Researcher: The target is a TonB-like protein from Kordia.

Target sequence: MKKFIITIACCFAIHISFAQKSTNMSTPKVSPNGTMNFSVMDNAPTFKKCNSADNPSYCTVSEIKSFLIQNISKDAAAVAALKSQKEKKAYIRFVINKSGSVENIGVRTESPVLKSKLTKILAQLPTFSSGSHNGTPVKASFGEFINLSDATIDPTSKTKF

Starting minibinder: SEEEKEFLRQWIEMLDEKEKERFAFAKDRFLSLIEEKIKNGEDIDAYALYFNVVRELKKKFKVKLDDFMEDLLWFLAQLLVKEAQERQRQ

In silico complex, binder last:
């Protein structure tokens, strides 16, 4: 059903929508390390391939999830670590600097093996466009809970329609 | 707002028992300081609130916060300030 295909996108869109809805806070705030939260930026960083999408930010978050799932799926140890978890999810966070490069990667998940694997995978993310606020480039912080269960599924099983 | 509460629940579910204690301390301090600002007719600055509470937390528990806890407490500070400002709407 169209609604269920949108559900994963809605989780990311809900997080993006929170960032895009502009909170009722008096002013946007820089985080303690001098970065602006993804959720309060005028123009969040995007992947170049997403610039032509209807919603470039949504496309960018979806591509991050896809990148993680693809790279976990290729790594038998990462798959095994993920399958050993009660919850097939992780909190990932990183900073996107003014050049669009990823810094300060953090991962919270159950398995130390998966944490290590995800950290290395995130370091391989392609360069983002720099984020801006009021026309000025700023560092952006990204933080998302990502459902990784698709990385444990046989690709032929996913096409069981 | 329901989306924000669900996001917060996911964070809380990943906390260990020590982190839950620290979270509870920070939440109580955020709420107390916000109430004080409201009573005094003062502006509420989420950034200043965050720094003050985090400083108190680090001193009380003699800990450094990892990135996960910093992100959580920053999200919480912003959420509580937003809710307080909405209650003061005209």
């Amino acid at each position: 059903m169209k609604k269920f295909i949108i559900t994963i996108a809605c989780c990311f869109a809900i997080h993006i929508s929170f960032a895009q809805k502009s909170t009722n806070m008096s002013t946007p705030k820089v985080s303690p390390n001098g970065t602006m939260n993804f959720s309060v930026m005028d123009n969040a960083p995007t992947f170049k391939k997403c610039n032509s999408a209807d919603n470039p930010s949504y496309c960018t978050v979806s591509e991050i999830k896809s990148f993680l799932i693809q790279n976990i799926s290729k790594d038998a140890a990462a798959v095994a670590a993920l399958k050993s978890q009660k919850e097939k999810k992780a909190y990932i966070r990183f900073v996107i600097n003014k050049s669009g490069s990823v810094e300060n990667i953090g991962v919270r998940t159950e398995s130390p093996v998966l944490k290590s694997k995800l950290t290395k995978i995130l370091a391989q993310l392609p360069t983002f466009s720099s984020g801006s606020h009021n026309g000025t480039p700023v560092k952006a912080s990204f933080g998302e809970f990502i459902n990784l269960s698709d990385a444990t599924i046989d690709p032929t099983s996913k096409t069981k329609f | 707002s329901e989306e924000e509460k669900e996001f917060l629940r996911q964070w809380i579910e990943m906390l260990d028992e020590k982190e839950k204690e620290r979270f509870a301390f920070a939440k109580d301090r955020f709420l107390s300081l916000i109430e004080e600002k409201i009573k005094n007719g003062e502006d509420i600055d989420a950034y200043a609130l965050y720094f003050n509470v985090v400083r108190e937390l680090k001193k009380k528990f003699k800990v450094k916060l990892d990135d996960f806890m910093e992100d959580l407490l920053w999200f919480l500070a912003q959420l509580l300030v937003k809710e307080a400002q909405e209650r003061q709407r005209q």

Modeller: All structures and binding effects here are computed predictions, not measurements.

Researcher: What happens with E3K, D45E and D71H together?

Modeller: That design is far less likely to bind, by the model. Originally, binder Asp71 in helix 4 hydrogen-bonds to target Tyr91 and forms a salt bridge with Arg93, while binder Glu3 and Asp45 make little or no contact. Losing that carboxylate is a plausible cause, but the variant has no reliable placement and no substitution is isolated. The starting sequence remains the working design.

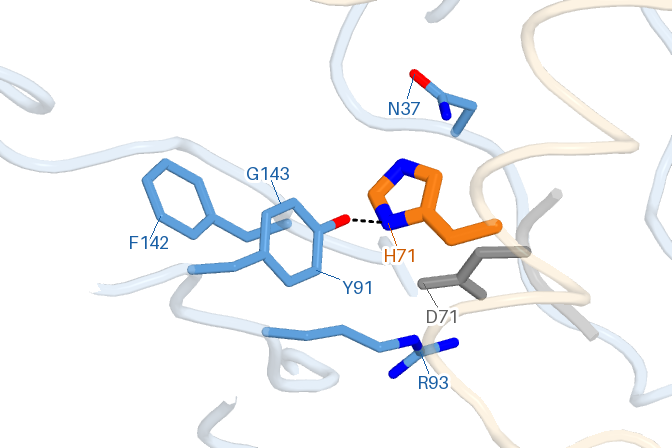
D71H near target Tyr91 and Arg93, with the old side chain gray, the new one orange and target residues blue. Only one of the repeated predictions is pictured each time, with dashes for its possible hydrogen bonds; the text counts only contacts that most of the models share.

Researcher: And M14I, E19D and Q85M?

Modeller: They come out behind in the prediction and are dropped. Binder Met14 in helix 1 lies against target Lys89, Ala90, Arg108 and Phe145, binder Glu19 pairs with Arg108, and binder Gln85 is peripheral. Branched isoleucine might fit poorly, or shorter aspartate might fall short, but the new pose is too uncertain to tell.

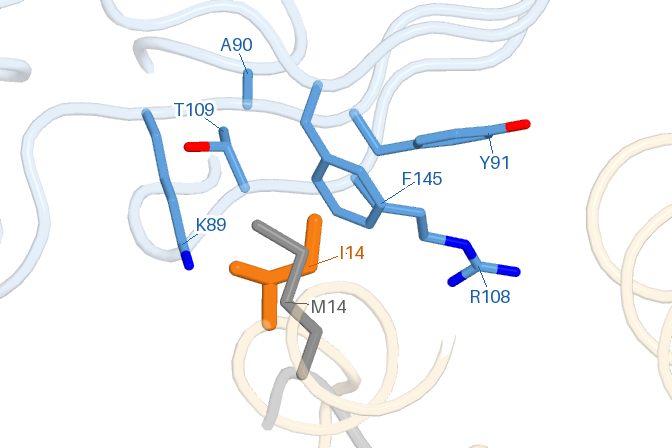
M14I with target Lys89, Tyr91, Arg108 and Phe145.

Researcher: What about W11L, in helix 1?

Modeller: It is expected to be a much stronger binder and becomes the working design. Leucine rests against target Tyr91 and Phe145, as tryptophan does, but the binder shifts. Its Phe7 reaches Tyr91 and its Tyr47 hydrogen-bonds to the backbone of target Val30, while its Met14 leaves Lys89 and Ala90. Perhaps removing the bulky indole lets the helix settle better against the aromatic patch.

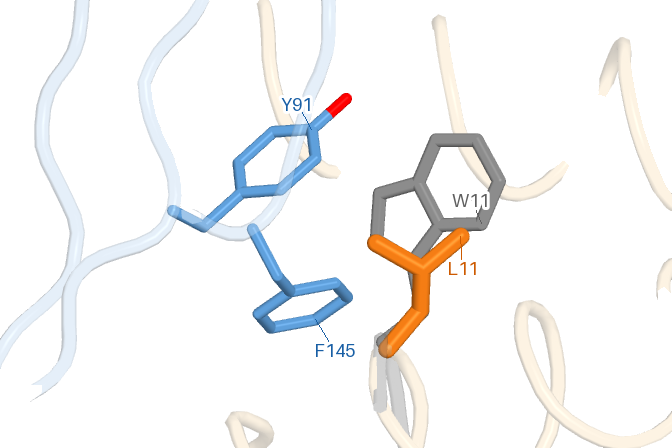
W11L with target Tyr91 and Phe145, the old binder overlaid on the new pose.

Researcher: How does I44V fare?

Modeller: The prediction is essentially unchanged, so it is not adopted. The pose moves, but neither side chain at this binder loop position has a lasting contact with the target.

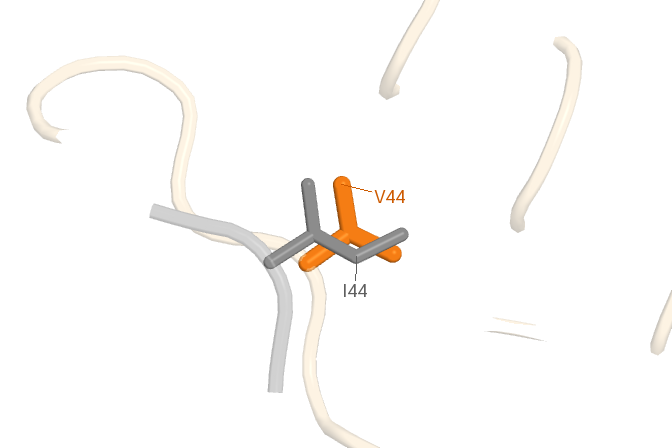
I44V, with no target residue close enough to draw.

Researcher: And Y47K, in helix 3?

Modeller: It is predicted to bind worse, so tyrosine stays. Binder Tyr47 lies against target Lys29 and Val30 and hydrogen-bonds to the Val30 backbone. Lysine gives those up for Pro32, although binder Asp71 gains a hydrogen bond to target Tyr91. A positive charge may be unwelcome on a loop that already carries Lys29.

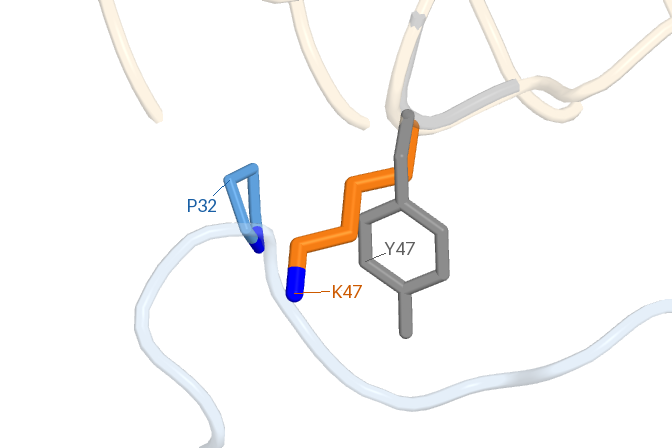
Y47K with target Pro32, the old binder overlaid on the new pose.

Researcher: What does L79V do?

Modeller: It is predicted to be tolerated, without benefit, and is left out. The binder shifts, but this helix 4 position holds no consistent target contact with either residue.

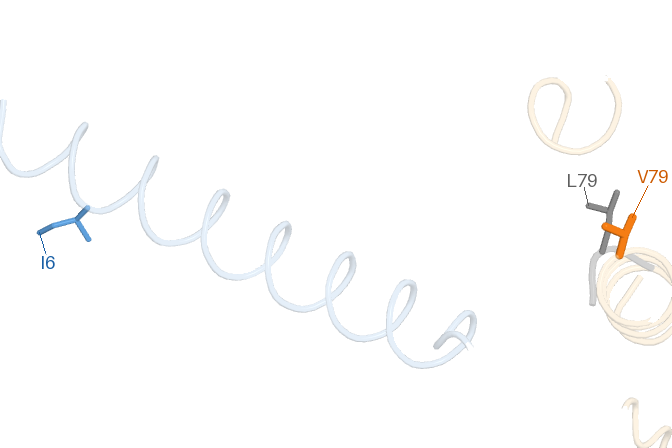
L79V near target Ile6.

Researcher: What about E4F?

Modeller: It comes out level in the prediction and is not kept. Despite some movement of the binder, neither glutamate nor phenylalanine at this early helix 1 position engages the target.

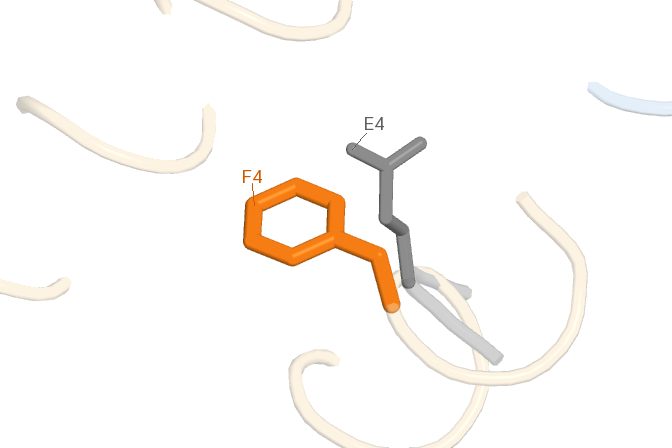
E4F, the old binder overlaid on the new pose, with no target residue close enough to draw.

Researcher: And its neighbour, K5R?

Modeller: It is about as likely to bind, by the model, so the working design stands. The substitution preserves the positive charge, and although the pose shifts, neither side chain finds a stable partner on the target.

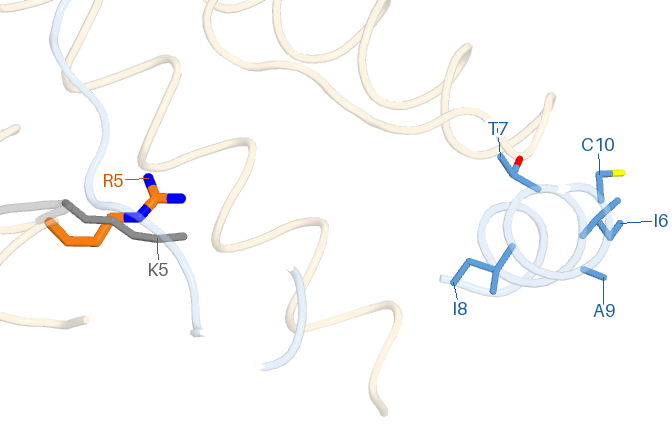
K5R near target residues Ile6 to Cys10.

Researcher: What happens with I44V, F51N and D66E together?

Modeller: That design is predicted to bind better and takes over as the working design. Binder Val44 still has no regular target contact. In helix 3, binder Phe51 sits against target Pro32, which asparagine only grazes. Glu66, in a binder loop, keeps aspartate's salt bridge to target Arg108, and its extra reach may ease that pairing. The binder shifts, and its Tyr47 lets go of target Val30. Since I44V alone is neutral, the other substitutions are likelier sources of the gain, but the contacts cannot say which.

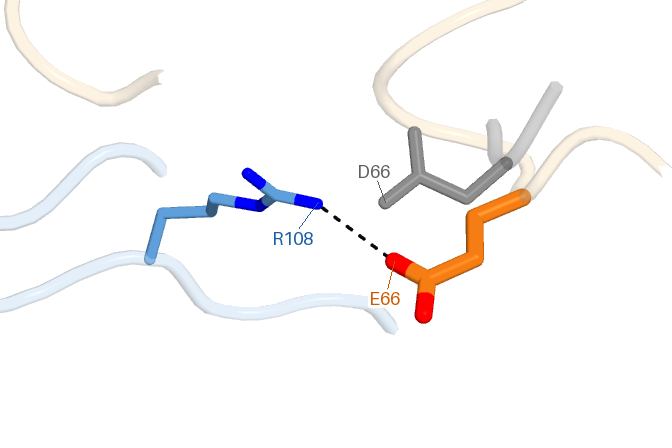
D66E with target Arg108.

Researcher: How does Y47M fare?

Modeller: Binding is predicted to be about the same, and tyrosine is retained. Binder Tyr47 now covers target Ser31 and Pro32, while methionine, in a shifted pose, keeps only Pro32. Set beside the lysine result, this suggests that a sizeable uncharged side chain is enough, though the two substitutions have different backgrounds.

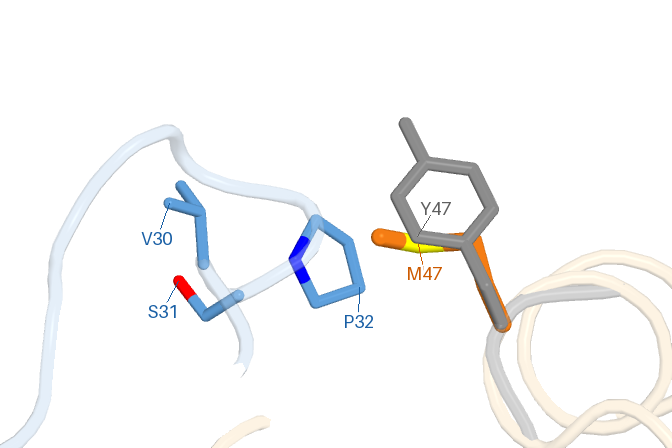
Y47M with target Val30, Ser31 and Pro32, the old binder overlaid on the new pose.

Researcher: And D45G?

Modeller: The model expects a similar binder, so nothing is carried forward. Asp45, in a binder loop, only brushes target Lys29. Glycine loses that touch and the pose moves, suggesting the contact contributes little.

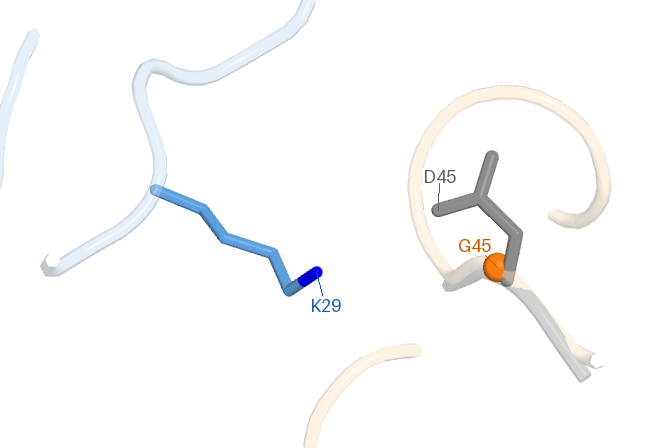
D45G near target Lys29.

Researcher: What about L11Y?

Modeller: It finishes even with the working design in the prediction, and leucine stays. Tyrosine keeps the packing with target Tyr91 and Phe145 and adds a hydrogen bond to Tyr91. As the binder shifts, its Glu13 trades an unfavorable approach to target Glu87 for a salt bridge with Lys89, and its Met14 regains Lys89 and Ala90. Its Glu70, however, loses a hydrogen bond to target Asn33. These changes may cancel. An aromatic ring evidently fits here, so tryptophan's drawback may be its particular bulk or shape.

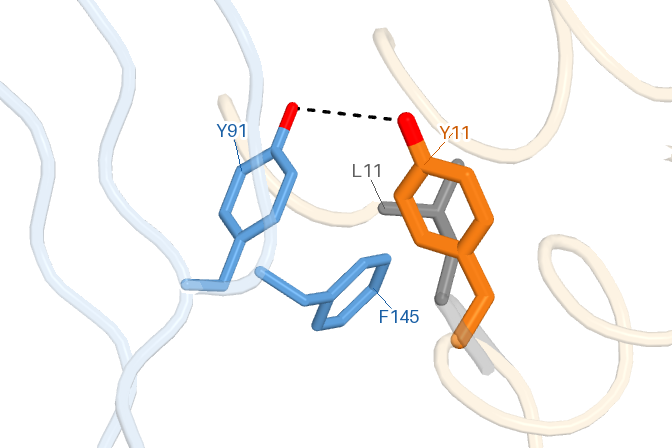
L11Y with target Tyr91 and Phe145.

Researcher: What does F68L do, in helix 4?

Modeller: It is predicted to be severely damaging and is rejected. Both side chains touch target Tyr91 and Arg108, so the contacts alone do not explain the drop. The pose shifts, and a flat ring may offer aromatic packing with tyrosine and a cation–π interaction with arginine that leucine cannot supply.

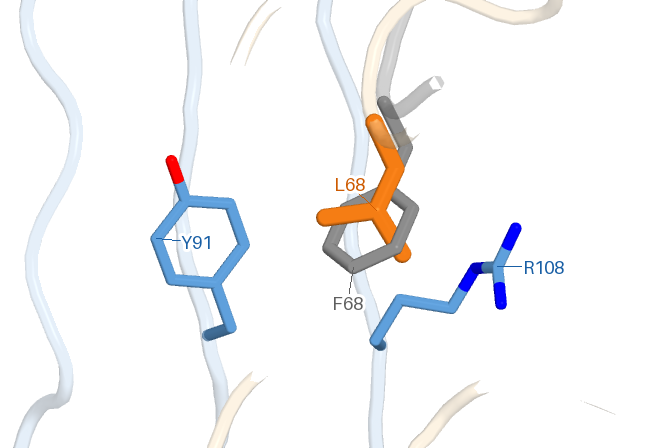
F68L with target Tyr91 and Arg108.

Researcher: And E4Y?

Modeller: It makes no real difference to predicted binding and is set aside. Like glutamate and phenylalanine, tyrosine at binder position 4 establishes no persistent contact with the target.

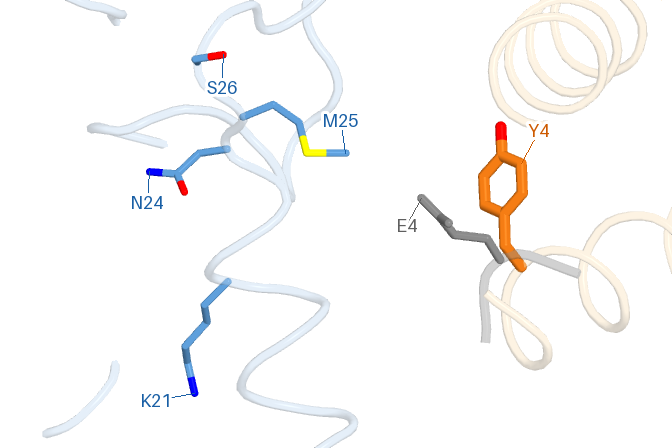
E4Y near target Lys21, Asn24, Met25 and Ser26.

Researcher: How do Q10R, M14F and K58E fare together?

Modeller: The design is expected to be a weaker binder, so none is kept. Binder Gln10 in helix 1 hydrogen-bonds to target Lys89. Arginine still touches Phe145 but replaces that bond with neighbouring positive charges. In the shifted pose, binder Phe14 keeps methionine's contacts and adds target Tyr91 and Thr109, while binder position 58 stays out of the interface. Repulsion could be responsible, but so could crowding by the new ring.

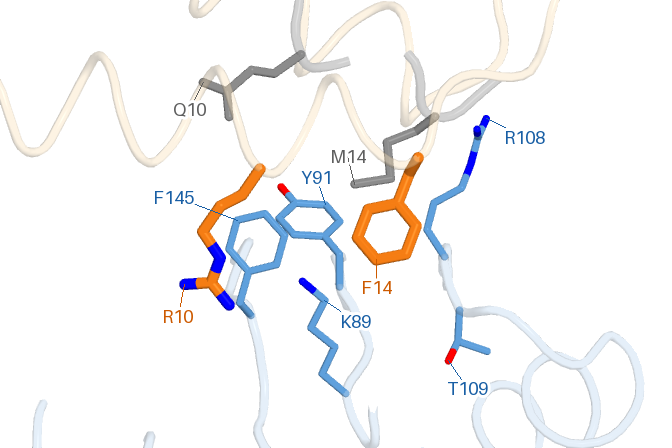
M14F and Q10R with target Lys89, Tyr91, Arg108 and Phe145.

Researcher: What about F7Q, L15Q and D67W?

Modeller: They come out far behind in the prediction and are discarded. Binder Asp67 in helix 4 forms a salt bridge with target Arg93. Tryptophan spreads across Tyr91, Arg93 and Gly106 to Arg108, but cannot pair with the charge. Binder position 7 still meets target Phe145, now without a ring, and binder position 15 still just grazes Arg108. The pose shifts, and binder Glu70 loses its bond to target Asn33. Broader contact may not repay a lost salt bridge, though the blame cannot be assigned.

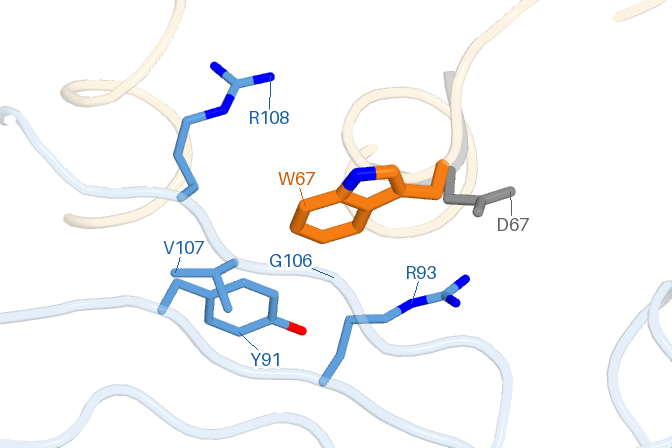
D67W with target Tyr91, Arg93 and Arg108, the old binder overlaid on the new pose.

Researcher: And E19R, Y47S and K82L?

Modeller: That design is predicted to bind much worse and is not adopted. In helix 2, binder Glu19's salt bridge with target Arg108 becomes a meeting of like charges. Binder Ser47 gives up tyrosine's hold on target Ser31 and Pro32 and only skims Val30, while binder position 82 loses a faint touch on target Asn24. The binder takes a different pose altogether. Both the charge reversal and the lost packing could contribute.

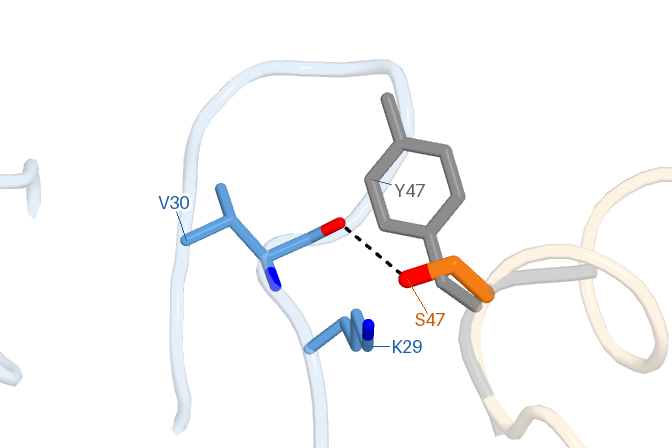
Y47S with target Lys29 and Val30, the old binder overlaid on the new pose.

Researcher: What happens with M14Q, F75Y and K82M?

Modeller: The result is less likely to bind, by the model, leaving the working design in place. Binder Gln14 keeps the backbone hydrogen bond to target Arg108 and the contact with Phe145, but loses methionine's packing against Arg108. In helix 4, binder Tyr75 newly brushes target Asn37 and Tyr91, and Met82 loses lysine's slight contact with target Asn24. The shift also takes binder Glu13 away from target Glu87. A polar residue may suit position 14 poorly, though it is not tested alone.

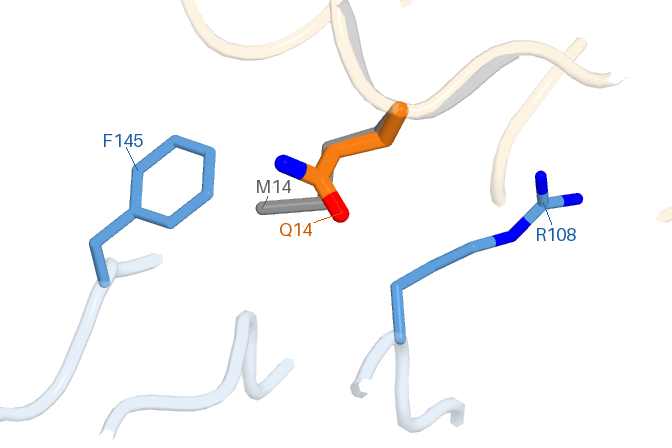
M14Q with target Arg108 and Phe145, the old binder overlaid on the new pose.

Researcher: Which design is best overall?

Modeller: The one carrying W11L, I44V, F51N and D66E. It is expected to be a much stronger binder than the start, and its modelled interface is confident.

Final sequence: SEEEKEFLRQLIEMLDEKEKERFAFAKDRFLSLIEEKIKNGEDVDAYALYNNVVRELKKKFKVKLEDFMEDLLWFLAQLLVKEAQERQRQ

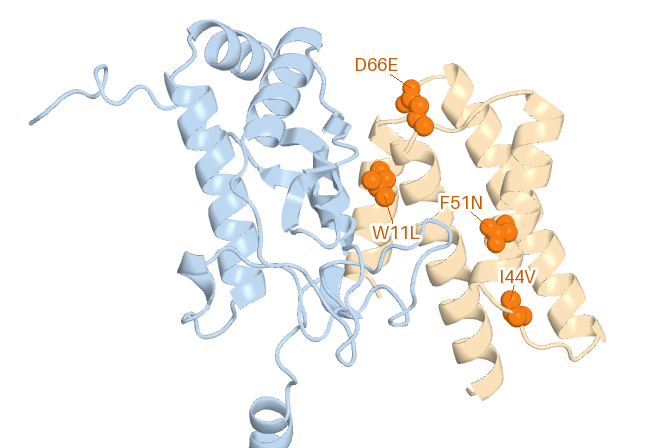
The final complex, with the target pale blue, the binder pale orange and side chains that differ from the start as orange spheres.

Researcher: What does this target want from a binder?

Modeller: The predictions favor nonpolar packing on target Tyr91 and Phe145, flanked by acidic side chains. On the binder, the clearest evidence is for phenylalanine over leucine at 68, against target Tyr91 and Arg108, and for leucine or tyrosine rather than tryptophan at 11. Binder Phe7, Gln10 and Met14 complete that patch, with Gln10 also bonding to target Lys89.

Binder Glu19 and Glu66 pair with target Arg108, and binder Asp67 and Asp71 with target Arg93. Designs that remove an acid at 19, 67 or 71, or replace Met14, all fall behind in the prediction, though always alongside other substitutions.

The target loop around Ser31 and Pro32 is covered by binder Tyr47, Tyr50 and Trp74, with binder Glu70 bonding to target Asn33. Position 47 accepts tyrosine or methionine, while the single substitutions at 4, 5, 44, 45 and 79 matter little. The predictions argue against lysine at 47, against positive charges facing target Lys89 or Arg108, and against assuming that more contact means better binding.